# A minibinder meets a DUF177 domain

The target, a DUF177 domain-containing protein from Actinomycetota (possibly one domain of it): MARLLAFNAAELLRRPGTERLLDCTLTAAELGLADNRFTPDDAIEVHLRLESLNDGIVVVGSISVPWHGQCRRCLKPLAEVAVCDVDELYQTVVTNPEAFEIVDNQLDLSPMARELALLDAPDSPLCRPDCAGLCPVCGADSNQVLCGCAAPVVASQWAVLDQLKEQLGGNEI

The starting design, a 66-residue minibinder: RERERELEERERKKELAKKLLKAAIKKFKISNFIQAFNAAKEIAKIVGDDDDGYYLNADDIRELLQ

Co-folded model of the target and the binder:
Amino acid sequence: MARLLAFNAAELLRRPGTERLLDCTLTAAELGLADNRFTPDDAIEVHLRLESLNDGIVVVGSISVPWHGQCRRCLKPLAEVAVCDVDELYQTVVTNPEAFEIVDNQLDLSPMARELALLDAPDSPLCRPDCAGLCPVCGADSNQVLCGCAAPVVASQWAVLDQLKEQLGGNEI
Amino acid sequence: RERERELEERERKKELAKKLLKAAIKKFKISNFIQAFNAAKEIAKIVGDDDDGYYLNADDIRELLQ
Repeated sequence: MARLLAFNAAELLRRPGTERLLDCTLTAAELGLADNRFTPDDAIEVHLRLESLNDGIVVVGSISVPWHGQCRRCLKPLAEVAVCDVDELYQTVVTNPEAFEIVDNQLDLSPMARELALLDAPDSPLCRPDCAGLCPVCGADSNQVLCGCAAPVVASQWAVLDQLKEQLGGNEI
Repeated sequence: RERERELEERERKKELAKKLLKAAIKKFKISNFIQAFNAAKEIAKIVGDDDDGYYLNADDIRELLQ
């Protein structure tokens, strides 16, 4: 991956109280957003302010990340922009467990930006809070029609899934 | 780091849901999207304890059906 959001912070660190603005555009691919929510050529807008402290740099601002998907209940296509709020601390000697490390005076914002994008872009979006979803029998959109289908699939058909979960999920032990 | 832990937890739930859906597709010979979508909804209830649920997105479901 390219180091598009990485730069030398020596001058900033030498002058506490100074700031620098970072306004740029990169693609989802350049930031490493490769999962099915992102289109590789979509533009990620970065608007950050870096403020120097005695032993670190505070990074504040926003990152705008386009995403797409379908409603998890009714499959309505959704395409929106997640505006991720940035409020991060980078330190040369990490004393704050939530802070990122500055190594060799290099300030790399890419891992932080990637994390924010992955979290703030919805993974299983909902078109509206009260979406009725699809009929489990015929697939009709229950937000628009009442199809009259009988009761849904028998619950016993799915009971084996609890057993499979126990076989597959043992990461706590 | 809190954000990193949250991403790891999300990824863990996603991988479990994918394994369960693969198993359900094989066991029930699921061949169309609506059947897989219904199975994924039941899996969400199982993976997301206490009715919180974790839902595989439509593209994840399509990928597993291929």

## The site

The binder's first helix runs past target Glu115, Leu118 and Leu119 to a helical stretch bearing Trp158, Leu164 and Lys165. Its second helix meets that same stretch, as well as target Leu75 and Pro136. The following loop and third helix face a polar rim of Asn36, Gln70, Arg72 and Asp123.

Nothing here is measured: all structures and outcomes are computed. Each trial mutates the best design so far, called the reference, and mutations are always in the binder.

## The polar contacts and Pro136

Problem 1. Binder Asn57 hydrogen-bonds to target Asn36 and the backbone of Asp123. What does N57H do?

Solution. It is predicted to be neutral, so the starting design remains the reference. His57 gives up those bonds but rests against Asn36, and binder Tyr55 gains packing on target Ser124. The new packing may offset the loss.

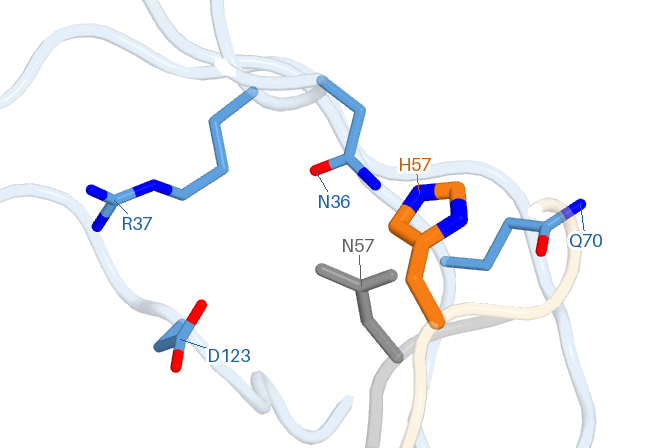
N57H near target Asn36 and Asp123, with the old side chain gray, the new one orange and target residues blue. In every panel, a dashed line is a polar contact in that particular model; the discussion ignores those that don't recur across predictions.

Problem 2. Binder Arg1 forms salt bridges with target Glu88 and Glu98 and lies against Phe100. How does R1K compare?

Solution. Predicted binding is about the same. Lys1 only grazes target Pro97 and Glu98, which suggests that salt bridges at this potentially mobile chain end contribute little.

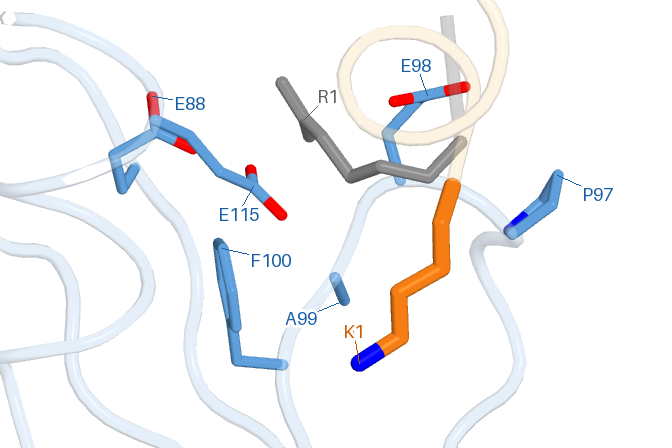
R1K with target Glu88, Glu98 and Phe100.

Problem 3. Binder Leu16 touches target Lys165, Lys19 brushes Leu168, and Asn38 sits on Pro136, hydrogen-bonding to its backbone. What follows from L16V, K19R and N38D?

Solution. The variant is predicted to bind more weakly and is set aside. Val16 shifts to target Glu172 and Arg19 bonds to the Leu168 backbone, while Asp38 nearly loses Pro136. Aspartate cannot donate asparagine's hydrogen bond and is costly to bury, making it a plausible but unisolated cause.

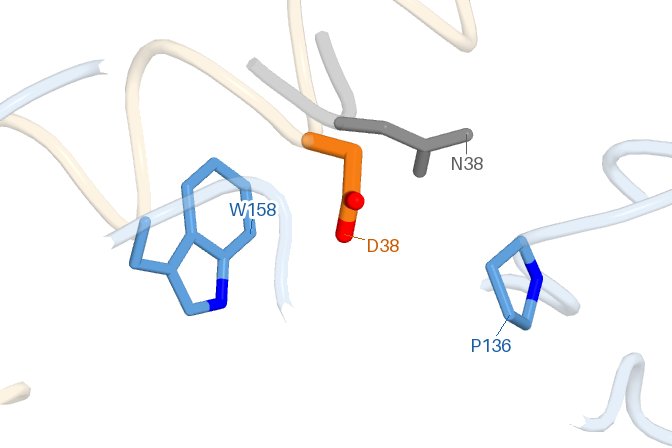
N38D with target Pro136 and Trp158.

## Beside Lys165 and Arg72

Problem 4. Binder Leu16 leans on target Lys165. What happens when L16Q makes it polar?

Solution. The mutation is predicted to be neutral. Gln16 hardly reaches Lys165, while binder Lys19 gains a salt bridge with target Glu172. The leucine contact seems replaceable.

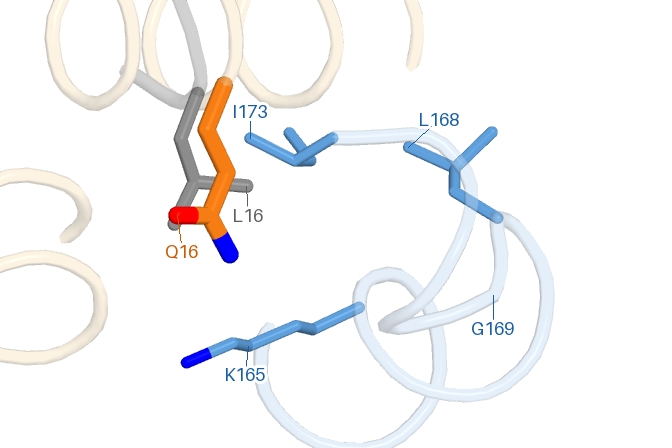
L16Q with target Lys165 and Leu168.

Problem 5. And if L16Y replaces the same leucine with an aromatic ring?

Solution. Predicted binding is essentially unchanged. Tyr16 keeps target Lys165 and adds Ile173, so extra contact near the target's chain end appears to buy little.

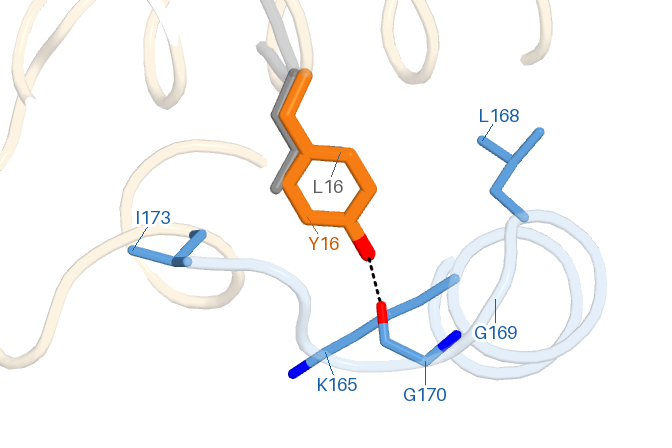
L16Y with target Lys165 and Ile173.

Problem 6. Binder Tyr55, in a loop, lies against target Arg72, and its backbone hydrogen-bonds to Ser124. What comes of Y55Q?

Solution. The variant is predicted to bind more tightly and becomes the reference. Gln55 preserves those interactions, and binder Asp52 now meets Arg72 through packing and a backbone hydrogen bond. The benefit may come from how the surrounding loop settles against the arginine.

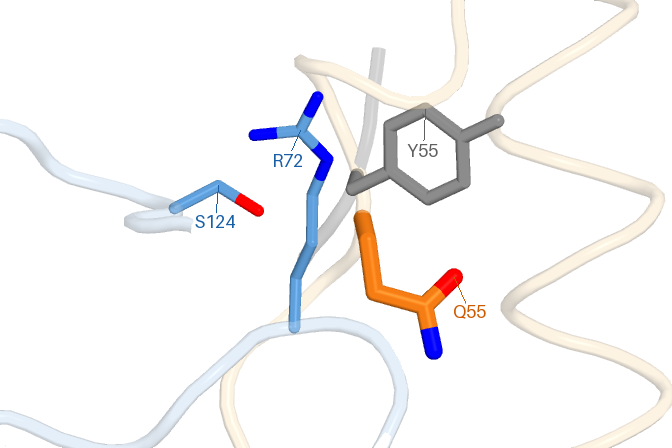
Y55Q with target Arg72 and Ser124.

## The Leu134–Gly139 loop and the Leu164 helix

Problem 7. Binder Glu2 bonds through its backbone to target Glu98, Asn32 has no lasting contact, and Ile34 touches target Gly139. How do E2R, N32S and I34L fare together?

Solution. This is a better predicted binder, and all three mutations join Y55Q in the reference. Arg2 keeps the backbone bond, Ser32 stays free of the target, and Leu34 adds target Cys138. Binder Lys14 also gains a salt bridge with target Asp123. Broader nonpolar contact and a positive charge near Glu98 could both help, but the credit cannot be divided.

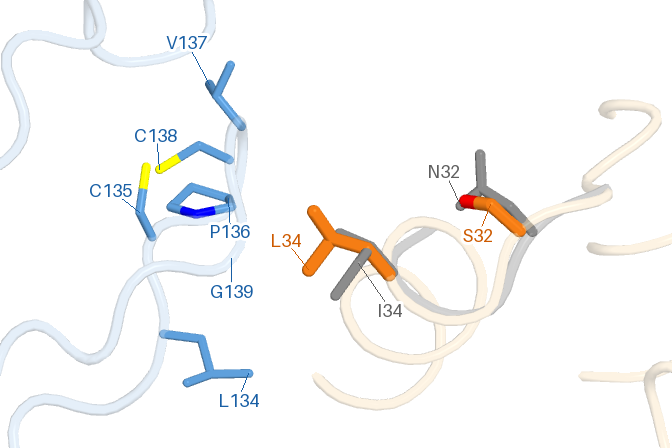
I34L and N32S with the target loop from Leu134 to Gly139.

Problem 8. Binder Lys41 just brushes target Leu134. What does the hydrophobic mutation K41I change?

Solution. Little changes in predicted binding. Ile41 makes no persistent contact, probably because its shorter side chain cannot reach the leucine.

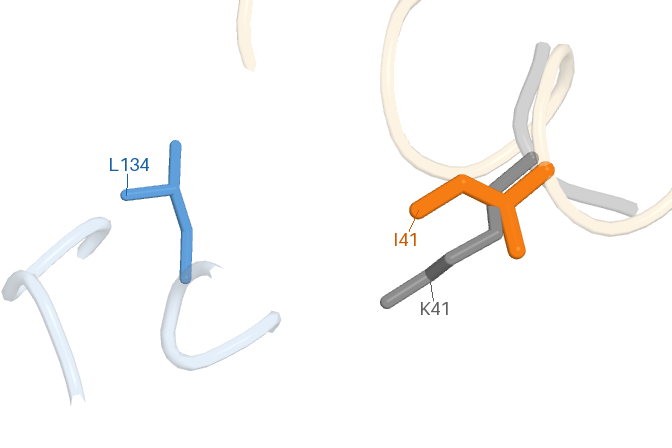
K41I with target Leu134.

Problem 9. Binder Glu4 sits near the like charge of target Glu115, Leu16 touches Lys165 and Leu168, and Gly53 skims Arg72 and Ser124. What is the effect of E4R, L16Y and G53A?

Solution. The combination is predicted to be neutral and is not kept. Arg4 forms a salt bridge with Glu115, Tyr16 retains only Lys165, and Ala53 stays marginal. Binder Leu7 loses target Leu119, so gains and losses may cancel.

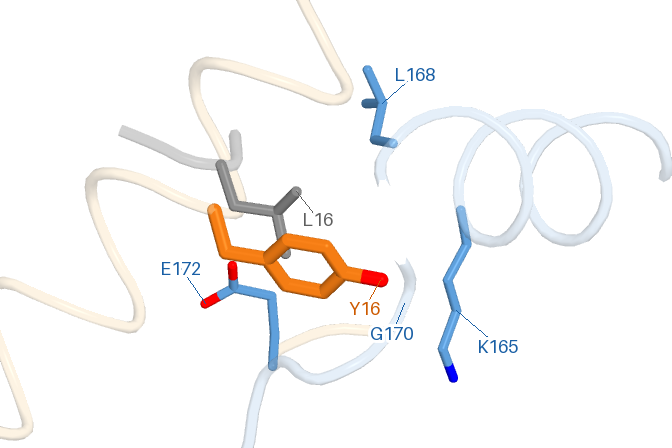
L16Y with target Lys165, Leu168 and Glu172.

Problem 10. Binder Ala23, in the first helix, grazes target Leu164. Does A23G matter?

Solution. By the score, the two designs are comparable. Gly23 has no stable contact, suggesting that the methyl group adds little to the interface.

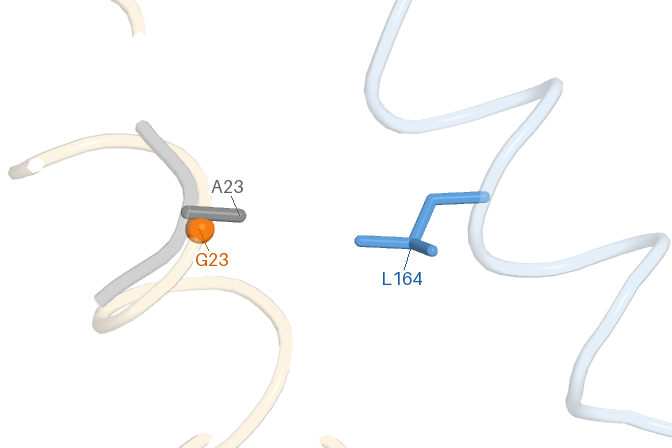
A23G with target Leu164.

Problem 11. Binder Leu20 rests on target Leu164, Lys165 and Leu168, Leu34 covers Cys138 and Gly139, and Arg62 hydrogen-bonds to Gln70. Where do L20V, L34N and R62Y lead?

Solution. Predicted binding is weaker. Val20 keeps its partners, but Asn34 only skims target Pro136 and Val137, and Tyr62 loses Gln70. The lost packing at 34 and the lost bond at 62 are both plausible causes.

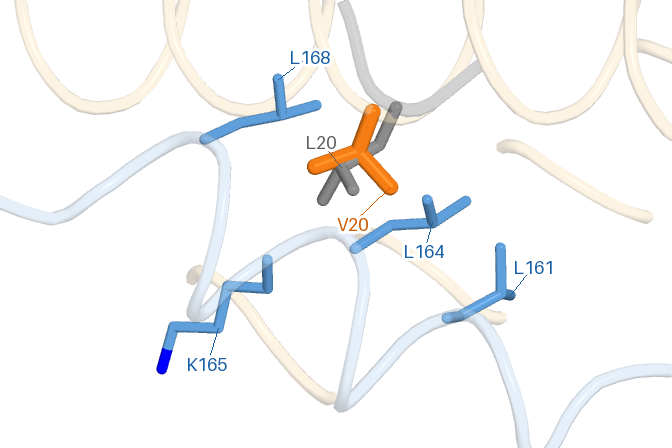
L20V with target Leu164, Lys165 and Leu168.

Problem 12. Binder Leu34 and Asn38 meet target Cys138, Gly139 and Pro136, while Gln55 meets Arg72 and Ser124. What if L34W, N38F and Q55W make all three aromatic?

Solution. The set is predicted to be neutral, and the reference stays. Trp34 lies on target Leu134 and Gly139, Phe38 spans Leu134 to Pro136, and Trp55 keeps glutamine's contacts. Wider packing may compensate for the hydrogen bond lost at 38. Binder Asp52 still holds Arg72, so a ring at 55 need not disrupt that loop.

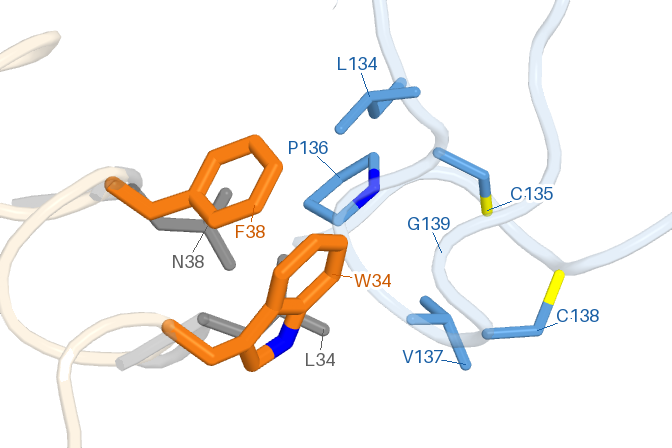
L34W and N38F with target Leu134, Cys135, Pro136 and Gly139.

Problem 13. Binder Leu20 and Ala23 face the target's Leu164 helix, and Phe37 contacts target Arg72, Arg73, Leu75 and Leu134. What do L20N, A23L and F37L do?

Solution. Predicted binding holds roughly level. Asn20 scarcely reaches Leu164, Leu23 finds no partner, and Leu37 keeps only Leu75. Binder Asn38 also loses its hydrogen bond. A new bond from binder Gln55 to Arg72 may help, but the contacts do not fully explain this tolerance.

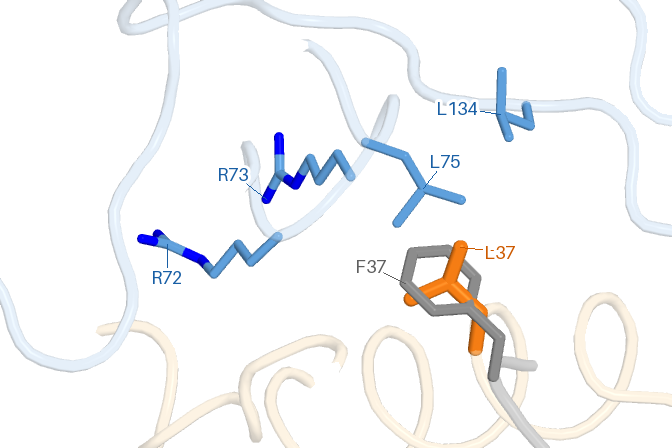
F37L with target Arg72, Arg73, Leu75 and Leu134.

## Around Glu115 and Leu161

Problem 14. Binder Glu4 lies close to target Glu115, acid beside acid. What results from E4V?

Solution. The mutation is predicted to be deleterious. Val4 removes the like charge and only brushes Glu115, so the contacts offer no clear explanation. Valine's branched side chain may suit this helix less well than glutamate or the arginine of trial 9.

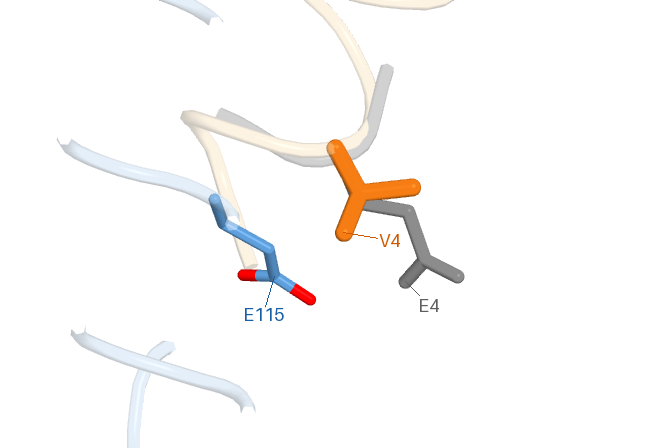
E4V with target Glu115.

Problem 15. Binder Arg1 now touches target Glu98 and Phe100 and pairs with Glu115. Binder Leu7 sits on target Glu115, Leu118 and Leu119, and Ala58 skims Gln70 and Leu75. What about R1K, L7M and A58L?

Solution. The variant is predicted to bind far more weakly. Lys1 keeps only Phe100, Met7 retains leucine's partners, and Leu58 presses on Gln70 and Leu75. Binder Arg10 loses its bond to the Leu118 backbone. R1K alone is neutral in the starting design, which casts suspicion on the fit at 7 or 58, although Arg1 has different partners here. The size of the drop is unexplained.

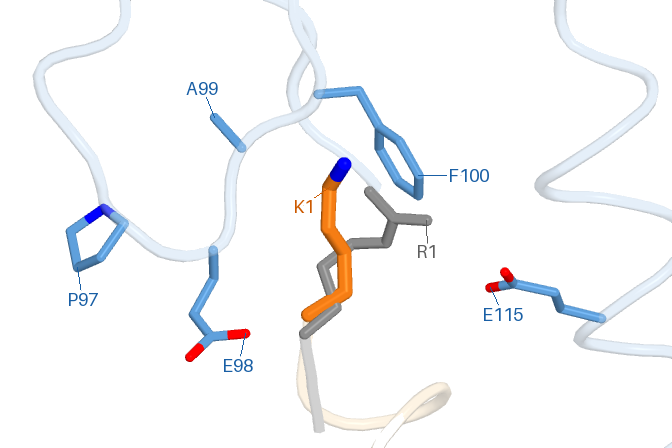
R1K with target Glu98, Phe100 and Glu115.

Problem 16. Binder Ile46 lies against target Leu161, Asp162 and Lys165, with a backbone bond to Lys165. How does the smaller I46V compare?

Solution. It is an equivalent predicted binder and is not adopted. Val46 keeps Leu161 and the backbone bond, which may be all this position needs.

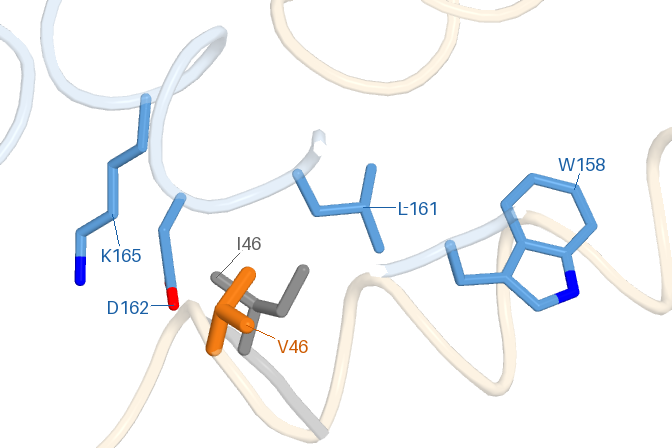
I46V with target Leu161, Asp162 and Lys165.

Problem 17. Binder Lys14 forms a salt bridge with target Asp123, Ile43 grazes Leu161, and Arg62 bonds to Gln70. What happens with K14R, I43Y and R62N?

Solution. The variant is inferior by the score. None of the new residues holds a target contact, and binder Phe28 loses target Trp158. The missing polar links may be responsible, or the bulkier Tyr43 may disturb the helices. As in trial 11, Arg62 is not changed alone, so its role remains an inference.

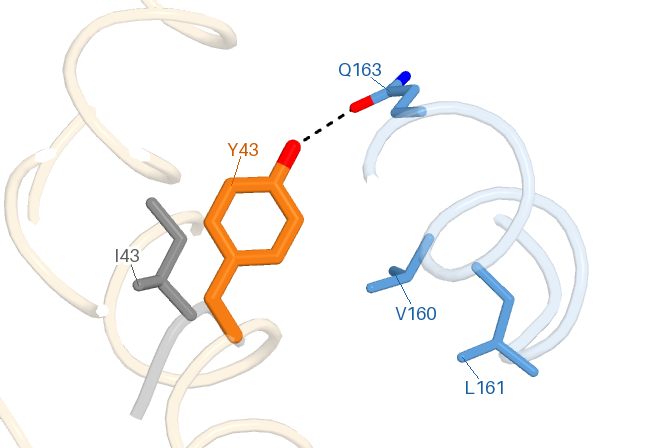
I43Y with target Val160, Leu161 and Gln163.

## The whole interface

The best design comes from trial 7 and carries E2R, N32S, I34L and Y55Q. It is a far better predicted binder than the start, with a confidently modelled interface.

Its sequence: RRRERELEERERKKELAKKLLKAAIKKFKISSFLQAFNAAKEIAKIVGDDDDGYQLNADDIRELLQ

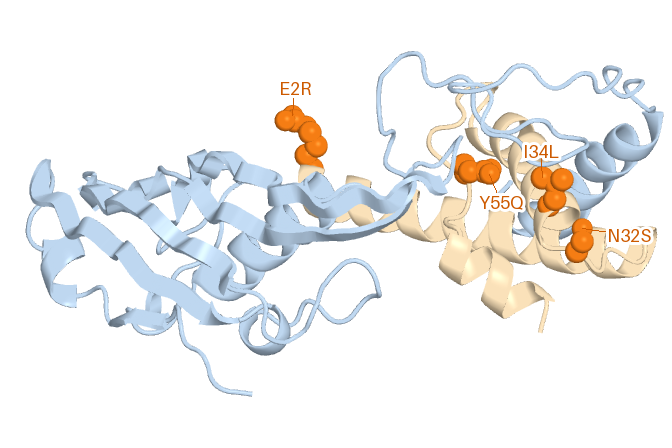
The final complex, with the target pale blue, the binder pale orange and side chains that differ from the start as orange spheres.

What does this target want? The predictions favor nonpolar patches edged by polar links. Binder Leu7 covers target Leu118 and Leu119, Phe28 meets Trp158, Phe33 and Phe37 meet Leu75, and Ile46 meets Leu161, though Phe28 and Phe33 are never varied. Against the target's Leu134–Gly139 loop, the favored designs have a hydrophobic residue at 34 and an uncharged one at 38 that stays on Pro136.

Among polar positions, glutamine at 55 is the only predicted gain isolated by a single mutation, and it comes with binder Asp52 engaging target Arg72. Combined mutations give more tentative support to Arg2 near target Glu98, Lys14 paired with Asp123 and Arg62 bonded to Gln70.

Positions 16, 20, 23, 41 and 57 appear tolerant, and valine serves at 46. The predictions argue against valine at 4 and, less certainly, aspartate at 38, asparagine at 34 and replacing Arg62. They argue most strongly against combining R1K, L7M and A58L.